# Fitting a nanobody to an Alteromonadales orphan protein

This nanobody covers a surface made mostly of loops, with some helix and strand, on an orphan protein from Alteromonadales. All structures and outcomes here are computed predictions, not measurements.

Target: MKASTIEFTSYSGNQTHIESINYDLDYLKVVVIADSNLRIEVCFHQPIGFRCLDEGDLLEFWASNQITSNWLLQILDSGWLAQESNRAGFLSKDTMLSEYLIKGSNECLNVLSTDKPVISLV

Starting nanobody: EVQLVESGGGLVQPGGSLRLSCAASGFDFSDRHISWVRQAPGKGLEWVATISKSGGSADYVDSVKGRFTISRDNAKKSLYLQMNSLRAEDTAVYYCAKNLFGLGNPDSRGQGTLVTVSS

A model of the two together, with the target as the first chain:
Amino acid sequence: MKASTIEFTSYSGNQTHIESINYDLDYLKVVVIADSNLRIEVCFHQPIGFRCLDEGDLLEFWASNQITSNWLLQILDSGWLAQESNRAGFLSKDTMLSEYLIKGSNECLNVLSTDKPVISLV
Amino acid sequence: EVQLVESGGGLVQPGGSLRLSCAASGFDFSDRHISWVRQAPGKGLEWVATISKSGGSADYVDSVKGRFTISRDNAKKSLYLQMNSLRAEDTAVYYCAKNLFGLGNPDSRGQGTLVTVSS
């Protein structure tokens, strides 16, 4: 499984907690607390899909050393997008989708989106 | 205060066996999947194994499948790793991990126990 770090100049560590996930059918807004005090919003405009799972239910992701060091990643192969793209009922595979992974202390969020997220301090 | 204390490491010859233990306190042990991770000299952290909350399911990194067995005792708040058929490549510091991410956080893992496999 290959992944790349999504760069954010204010924080690049792996000590993050997901505080909230809010989806209003237009924007998916994820608030992350980094190092106990830095509050970061990751915003996706009209994502194709997302899931929130316990880290212990994503073991195929953790067999890769590339995923353990950073809180916000783009998954380039072998991830959830690859799994969904193998289903006959997933017609969105005809679009240029990317998979993003936001890592929290217990919860992890995978997001399928055509757009890159907007990341800001809040 | 979250505490995770690993023990049972040592020097062993190739083909030998060791059993690692982890004593946990300060959190709801039975409400979490718990993991072993390891760090070989000069290398990054590698996930080794995870066991489900009940102990009914487990999974392992391919390099240890069939040789290592993870287990837990929720009444004793303890995690175990039985390591058989040890190889030089298994030489590492082994950590009991409450969380797989944020392993620099002192609440996520213990101090580790050293396993050295050498003739």
């Amino acid at each position: 499984m290959k992944a790349s770090t999504i760069e954010f100049t204010s924080y690049s560590g792996n000590q993050t907690h997901i505080e909230s996930i809010n989806y209003d059918l237009d924007y998916l807004k994820v608030v992350v607390i980094a190092d106990s005090n830095l509050r970061i919003e990751v915003c996706f405009h009209q994502p194709i899909g997302f899931r929130c799972l316990d880290e212990g239910d994503l073991l195929e992701f953790w067999a890769s050393n590339q995923i353990t060091s950073n809180w916000l990643l783009q998954i380039l192969d072998s991830g959830w997008l690859a799994q969904e793209s193998n289903r006959a009922g997933f017609l969105s595979k005809d679009t240029m989708l990317s998979e993003y992974l936001i890592k929290g202390s217990n919860e992890c969020l995978n997001v399928l989106s055509t757009d890159k997220p907007v990341i800001s301090l809040v | 205060e979250v505490q995770l204390v690993e023990s049972g490491g040592g020097l062993v010859q190739p083909g030998g066996s060791l059993r690692l233990s982890c004593a946990a306190s300060g959190f709801d042990f039975s409400d979490r999947h718990i993991s072993w991770v390891r760090q070989a000299p000069g290398k990054g952290l590698e996930w080794v194994a995870t066991i489900s909350k009940s102990g009914g399911s487990a999974d392992y990194v391919d390099s240890v499948k069939g040789r290592f067995t993870i287990s837990r005792d929720n009444a004793k708040k303890s995690l175990y790793l039985q390591m058989n058929s040890l190889r030089a490549e298994d030489t590492a510091v082994y950590y009991c991990a409450k969380n797989l991410f944020g392993l620099g956080n002192p609440d996520s893992r213990g101090q580790g126990t050293l396993v050295t496999v050498s003739s």

Numbering is sequential along each chain, not an antibody scheme. Every mutation is in the binder, and each candidate is compared with the parent sequence, the best design so far.

## CDR3 and the target's loops

The first candidate combines F101A, G102R and G104Y. The phenylalanine rests on target K103, while the glycines skim the target's N14/Q15 loop. It ranks better and becomes the parent sequence. In a shifted pose, A101's backbone hydrogen-bonds to target E55 and K103, R102 bonds to the target backbone at N14, T16 and G104, and binder K53 pairs with target D54. No single mutation can take the credit.

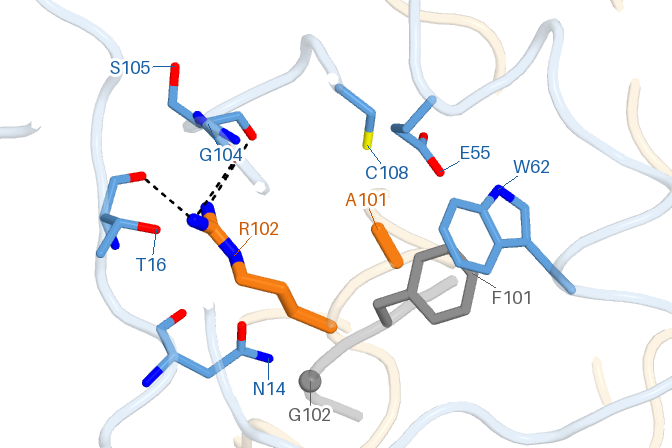
F101A and G102R near target N14, E55 and W62, with the old binder overlaid on the new pose, old side chains gray, new ones orange and target residues blue. These views use one predicted model apiece and draw its polar contacts as dashes; the text goes by what most predictions agree on, which may be fewer bonds.

N105D changes an asparagine that hydrogen-bonds to the backbone of target N14. The ranking improves, and the mutation stays. The aspartate only grazes target Q15, so contacts do not explain the gain.

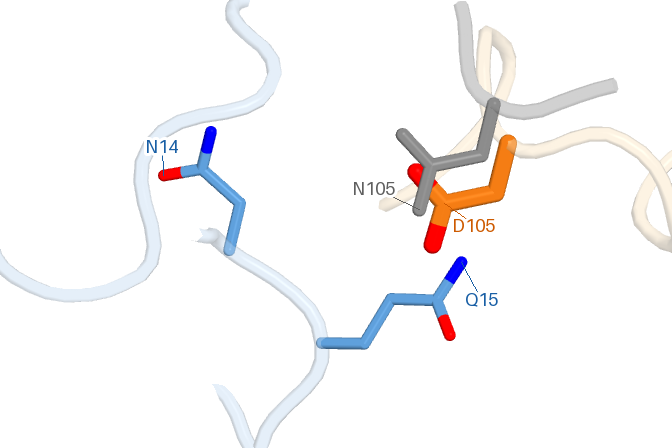
N105D beside target N14 and Q15.

Next come A101F, R102Q and D105N. The alanine lies against target E55 and W62, the arginine bonds to target N14, T16 and G104, and the aspartate brushes target Q15. This candidate ranks far worse. Q102 keeps the backbone bonds and F101 touches more surface, but the salt bridge to target D54 disappears. Extra bulk may disturb the fit.

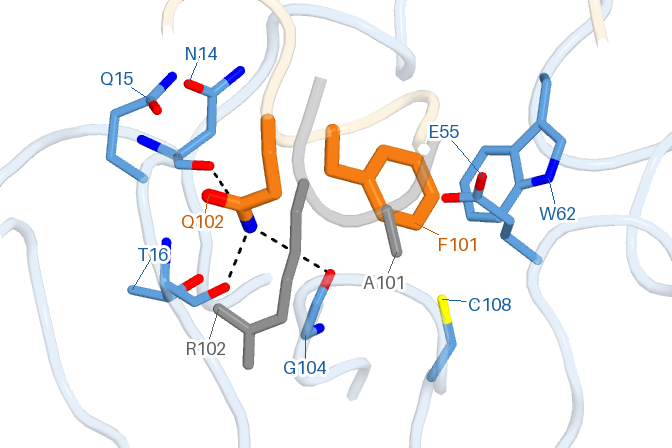
A101F and R102Q near target T16, E55 and W62, with the old binder overlaid on the new pose.

N99S and L103F replace an asparagine contacting target E55 and S105 and a leucine resting on target I67. The pair ranks better and is carried forward. S99 retains the bond to target S105's backbone, F103 stays on target I67, and framework W47 regains target W62. The loop may sit more comfortably, through either mutation.

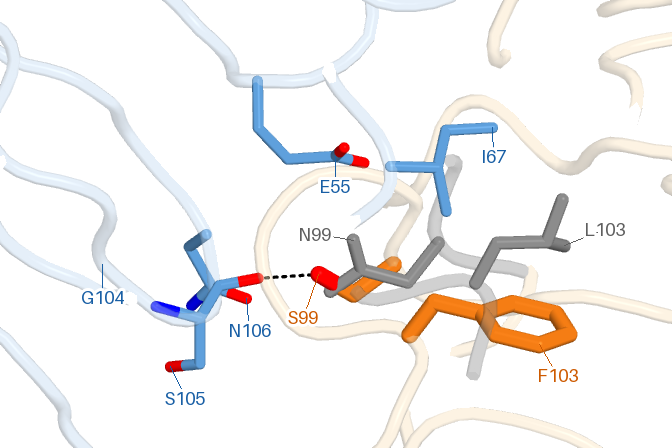
N99S and L103F with target E55, I67 and S105.

## CDR1 and the rim of the site

R32W, R102Y and Y104R arrive together. In the parent sequence, R32 forms a salt bridge with target E55, R102 bonds to the backbone of target S69 and N70, and Y104 covers target T68 and S69. The result ranks far worse. All the replacements still touch the target, but the salt bridges to target E55 and D54 are gone, a plausible cost.

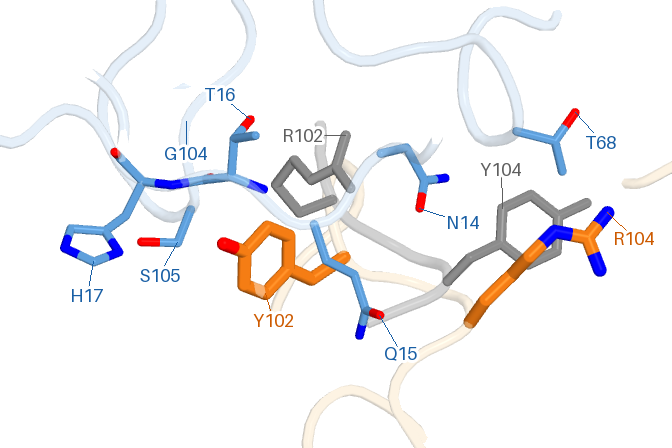
R102Y and Y104R near target Q15, T16 and T68.

Another candidate carries R32S, Y104H and D105Y, changing the same arginine and tyrosine plus an aspartate now bonded to target Q15's backbone. It too ranks far worse. No reliable pose emerges, so the cause remains open.

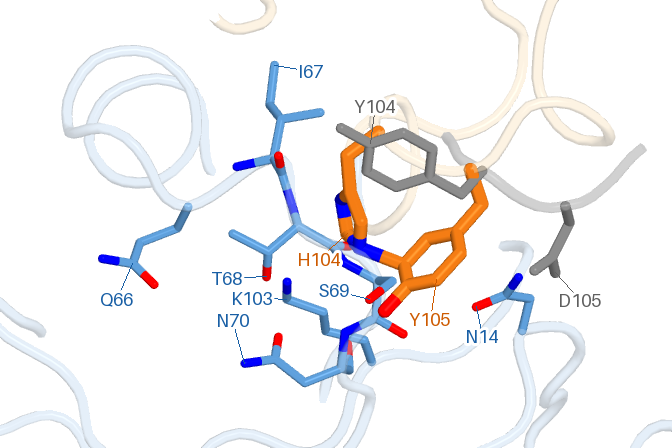
D105Y and Y104H overlaid on the earlier pose, near target N14, T68 and S69.

## Around target E55 and W62

A101M lengthens a side chain tucked against target E55, W62 and K103. On its own, it ranks far worse. Methionine additionally reaches target N106 and C108, but binder S99 and R102 lose their bonds to target S105 and S69, respectively. A larger residue here probably displaces its neighbors.

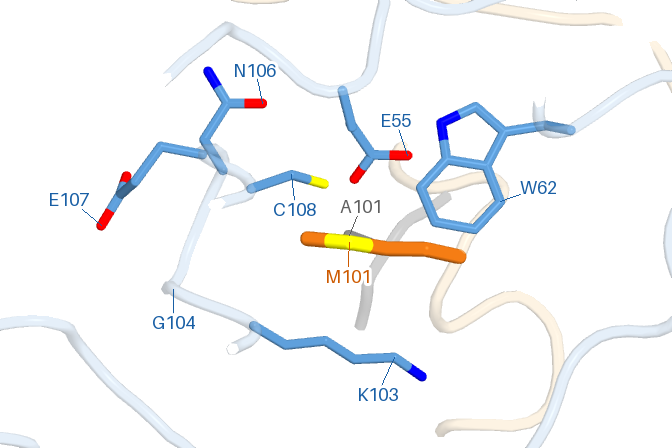
A101M among target E55, W62, K103 and C108.

S99Q replaces the serine bonded to the backbone of target S105. The ranking falls sharply. Glutamine makes only glancing contact, suggesting that it is too long to form the bond that serine and asparagine both manage.

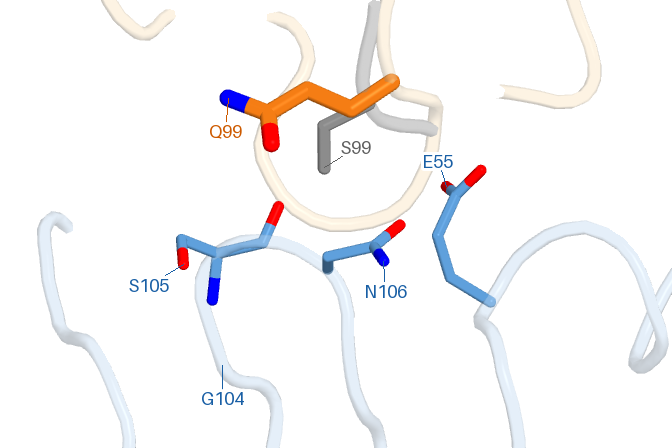
S99Q near target E55, S105 and N106.

A101F with R102G alters both the alanine beside target W62 and the arginine lying along target K103, G104 and S105. This ranks far worse. F101 spreads toward target N14 and W71, G102 hardly contacts anything, and the salt bridge to target D54 breaks. Apparently the ring cannot compensate for what is lost.

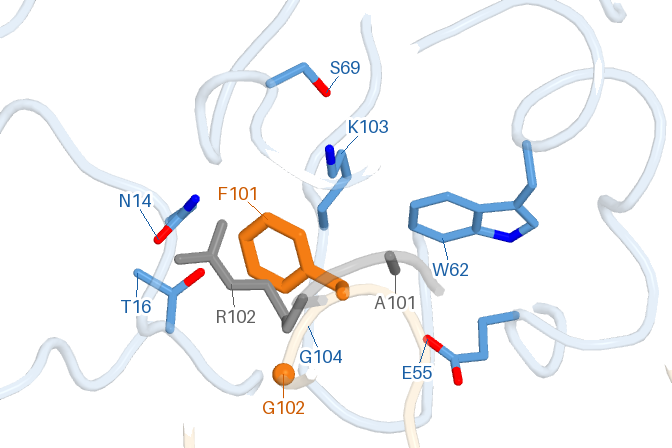
A101F and R102G near target N14, W62 and K103.

The next candidate combines A101F and R102G with D105N, also changing the aspartate bonded to target Q15. Again the ranking is far worse than the parent sequence's. The same losses recur and N105 has no stable partner, so the trouble is probably shared.

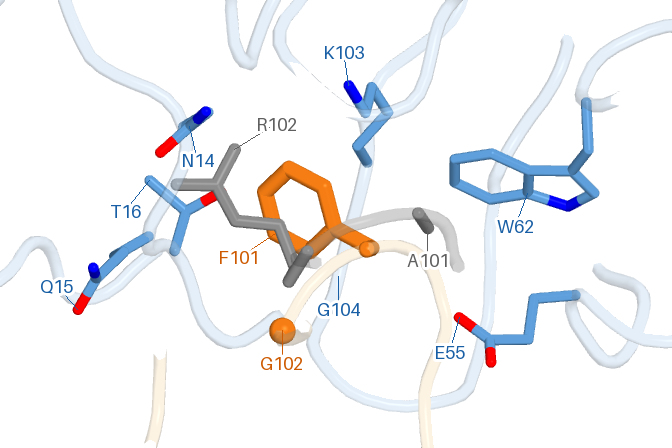
A101F and R102G near target Q15, E55 and W62.

R32K and L100H change the arginine paired with target E55 and a leucine that leans on target W62 while its backbone bonds to target E55. Together they rank far worse, with no dependable pose. Lysine lacks arginine's broad hydrogen-bonding group and histidine is more polar than leucine, so either could be responsible.

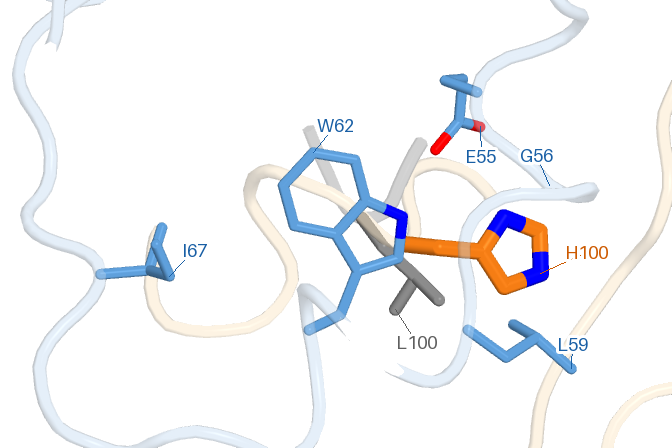
L100H beside target E55, L59 and W62.

## The outer stretch of CDR3

Y104P removes the aromatic ring from target T68 and S69. The candidate ranks far worse. Proline merely brushes target N14, and binder R102 loses its bond to target S69. Both lost packing and a constrained backbone may contribute.

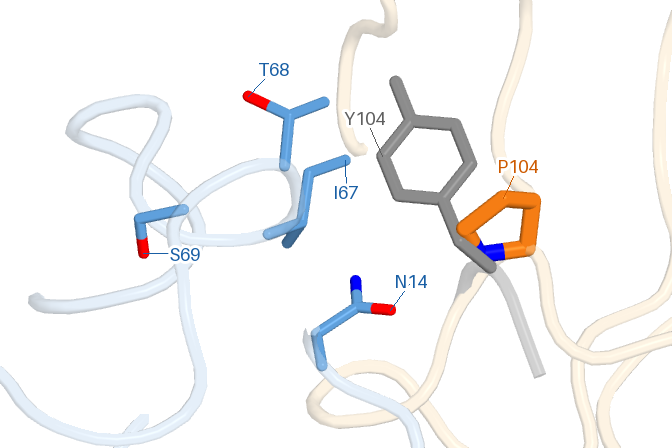
Y104P near target N14, T68 and S69.

D107N neutralizes a residue with no lasting target contact. It ranks better and joins the parent sequence. N107 also stays off the target, but binder R32 gains a salt bridge to target D54 and R102 settles against target N14, while some other contacts lapse. The benefit is presumably indirect, through loop shape or less negative charge facing an acidic patch.

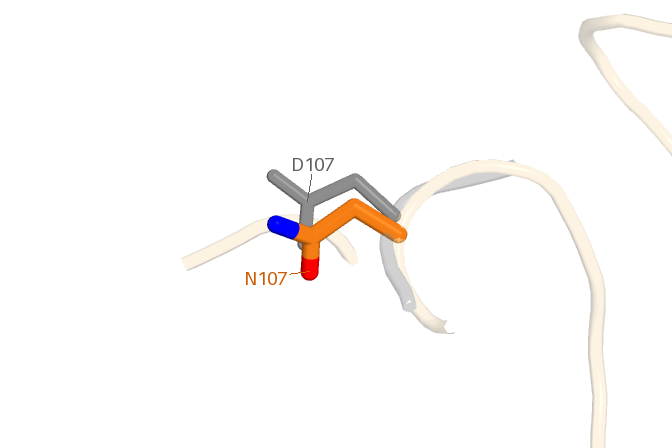
D107N, with no target residue close enough to draw.

F103I swaps the ring on target I67 for a branched side chain. It ranks far worse. Isoleucine loses that contact, and binder R32 loses its salt bridges. Since leucine also reaches target I67, shape probably matters here more than hydrophobicity alone.

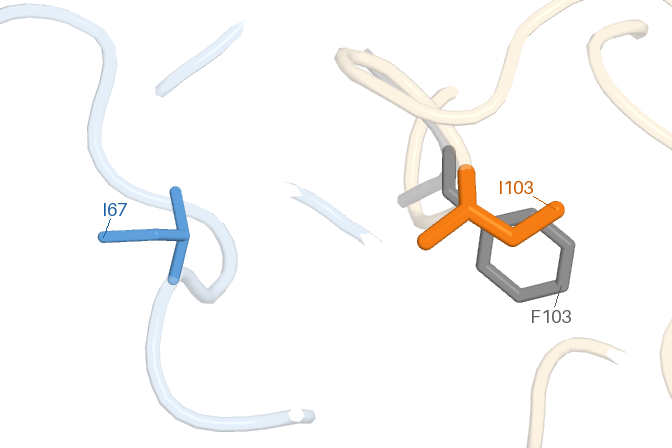
F103I beside target I67.

## The acidic patch and its neighbors

R32Q and K98H replace the arginine bridging target D54 and E55 and a lysine just within reach of target E55. This candidate ranks worse. H98's backbone bonds to target N106 and binder H33 switches from target D57 to D54, but neutral glutamine cannot form salt bridges, which likely outweighs the new bonds.

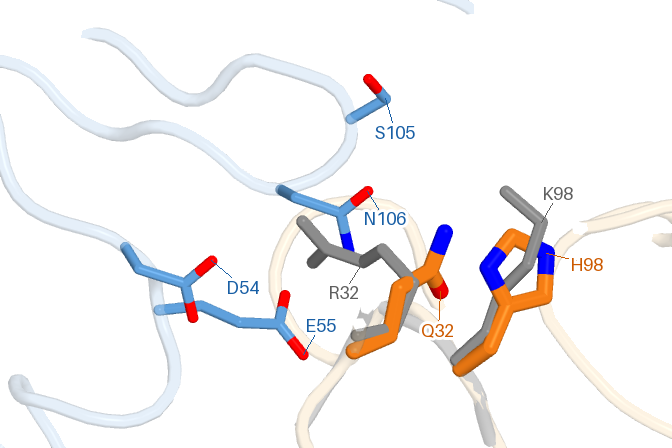
R32Q and K98H near target D54, E55 and N106.

A101K, Y104V and P106T change the alanine against target E55, W62 and K103, the tyrosine on target N14, T68 and S69, and a proline grazing target Q15. The combination ranks far worse and yields no trustworthy pose. Crowding at binder position 101 would fit the earlier results, though nothing isolates it here.

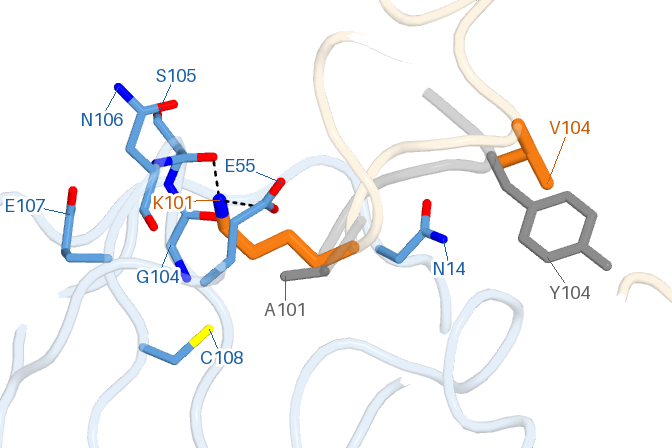
A101K and Y104V near target N14, E55 and C108.

## What this surface wants

The best design is the D107N candidate, which also carries N99S, F101A, G102R, L103F, G104Y and N105D. It ranks far better than the start, with a confidently predicted interface.

Its sequence: EVQLVESGGGLVQPGGSLRLSCAASGFDFSDRHISWVRQAPGKGLEWVATISKSGGSADYVDSVKGRFTISRDNAKKSLYLQMNSLRAEDTAVYYCAKSLARFYDPNSRGQGTLVTVSS

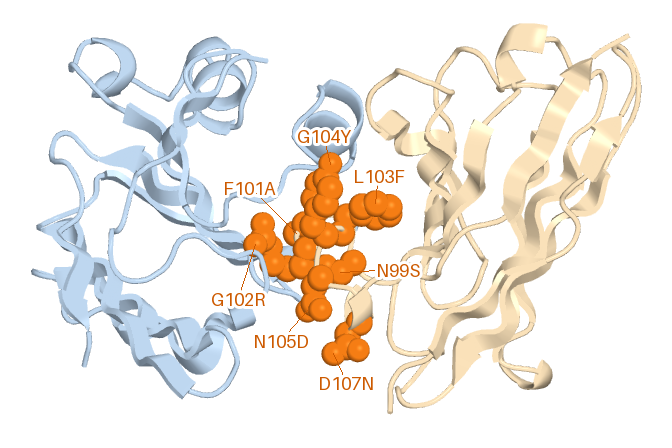
The whole complex, with the target pale blue, the binder pale orange and side chains that differ from the start as orange spheres.

The predictions favor positive charge at the acidic patch, with binder R32 meeting target D54 and E55, and binder K53 also pairing with D54. In CDR3 they favor a short polar residue at 99, leucine at 100 against target W62, and alanine at 101, with the loop's backbone bonding to target E55. Binder W47 and T50, never varied, cover target L59.

Further along the binder, the preferred set is arginine at 102 for bonds to the target backbone, phenylalanine at 103 on target I67, tyrosine at 104 over target T68 and S69, aspartate at 105 beside target Q15, and neutral asparagine at 107. The predictions discourage bulk at 101, glutamine at 99, isoleucine at 103 and proline at 104. Replacing R32 or R102 also fares poorly, though only combinations test this. A side chain that gains contacts can still rank worse when its neighbors lose theirs.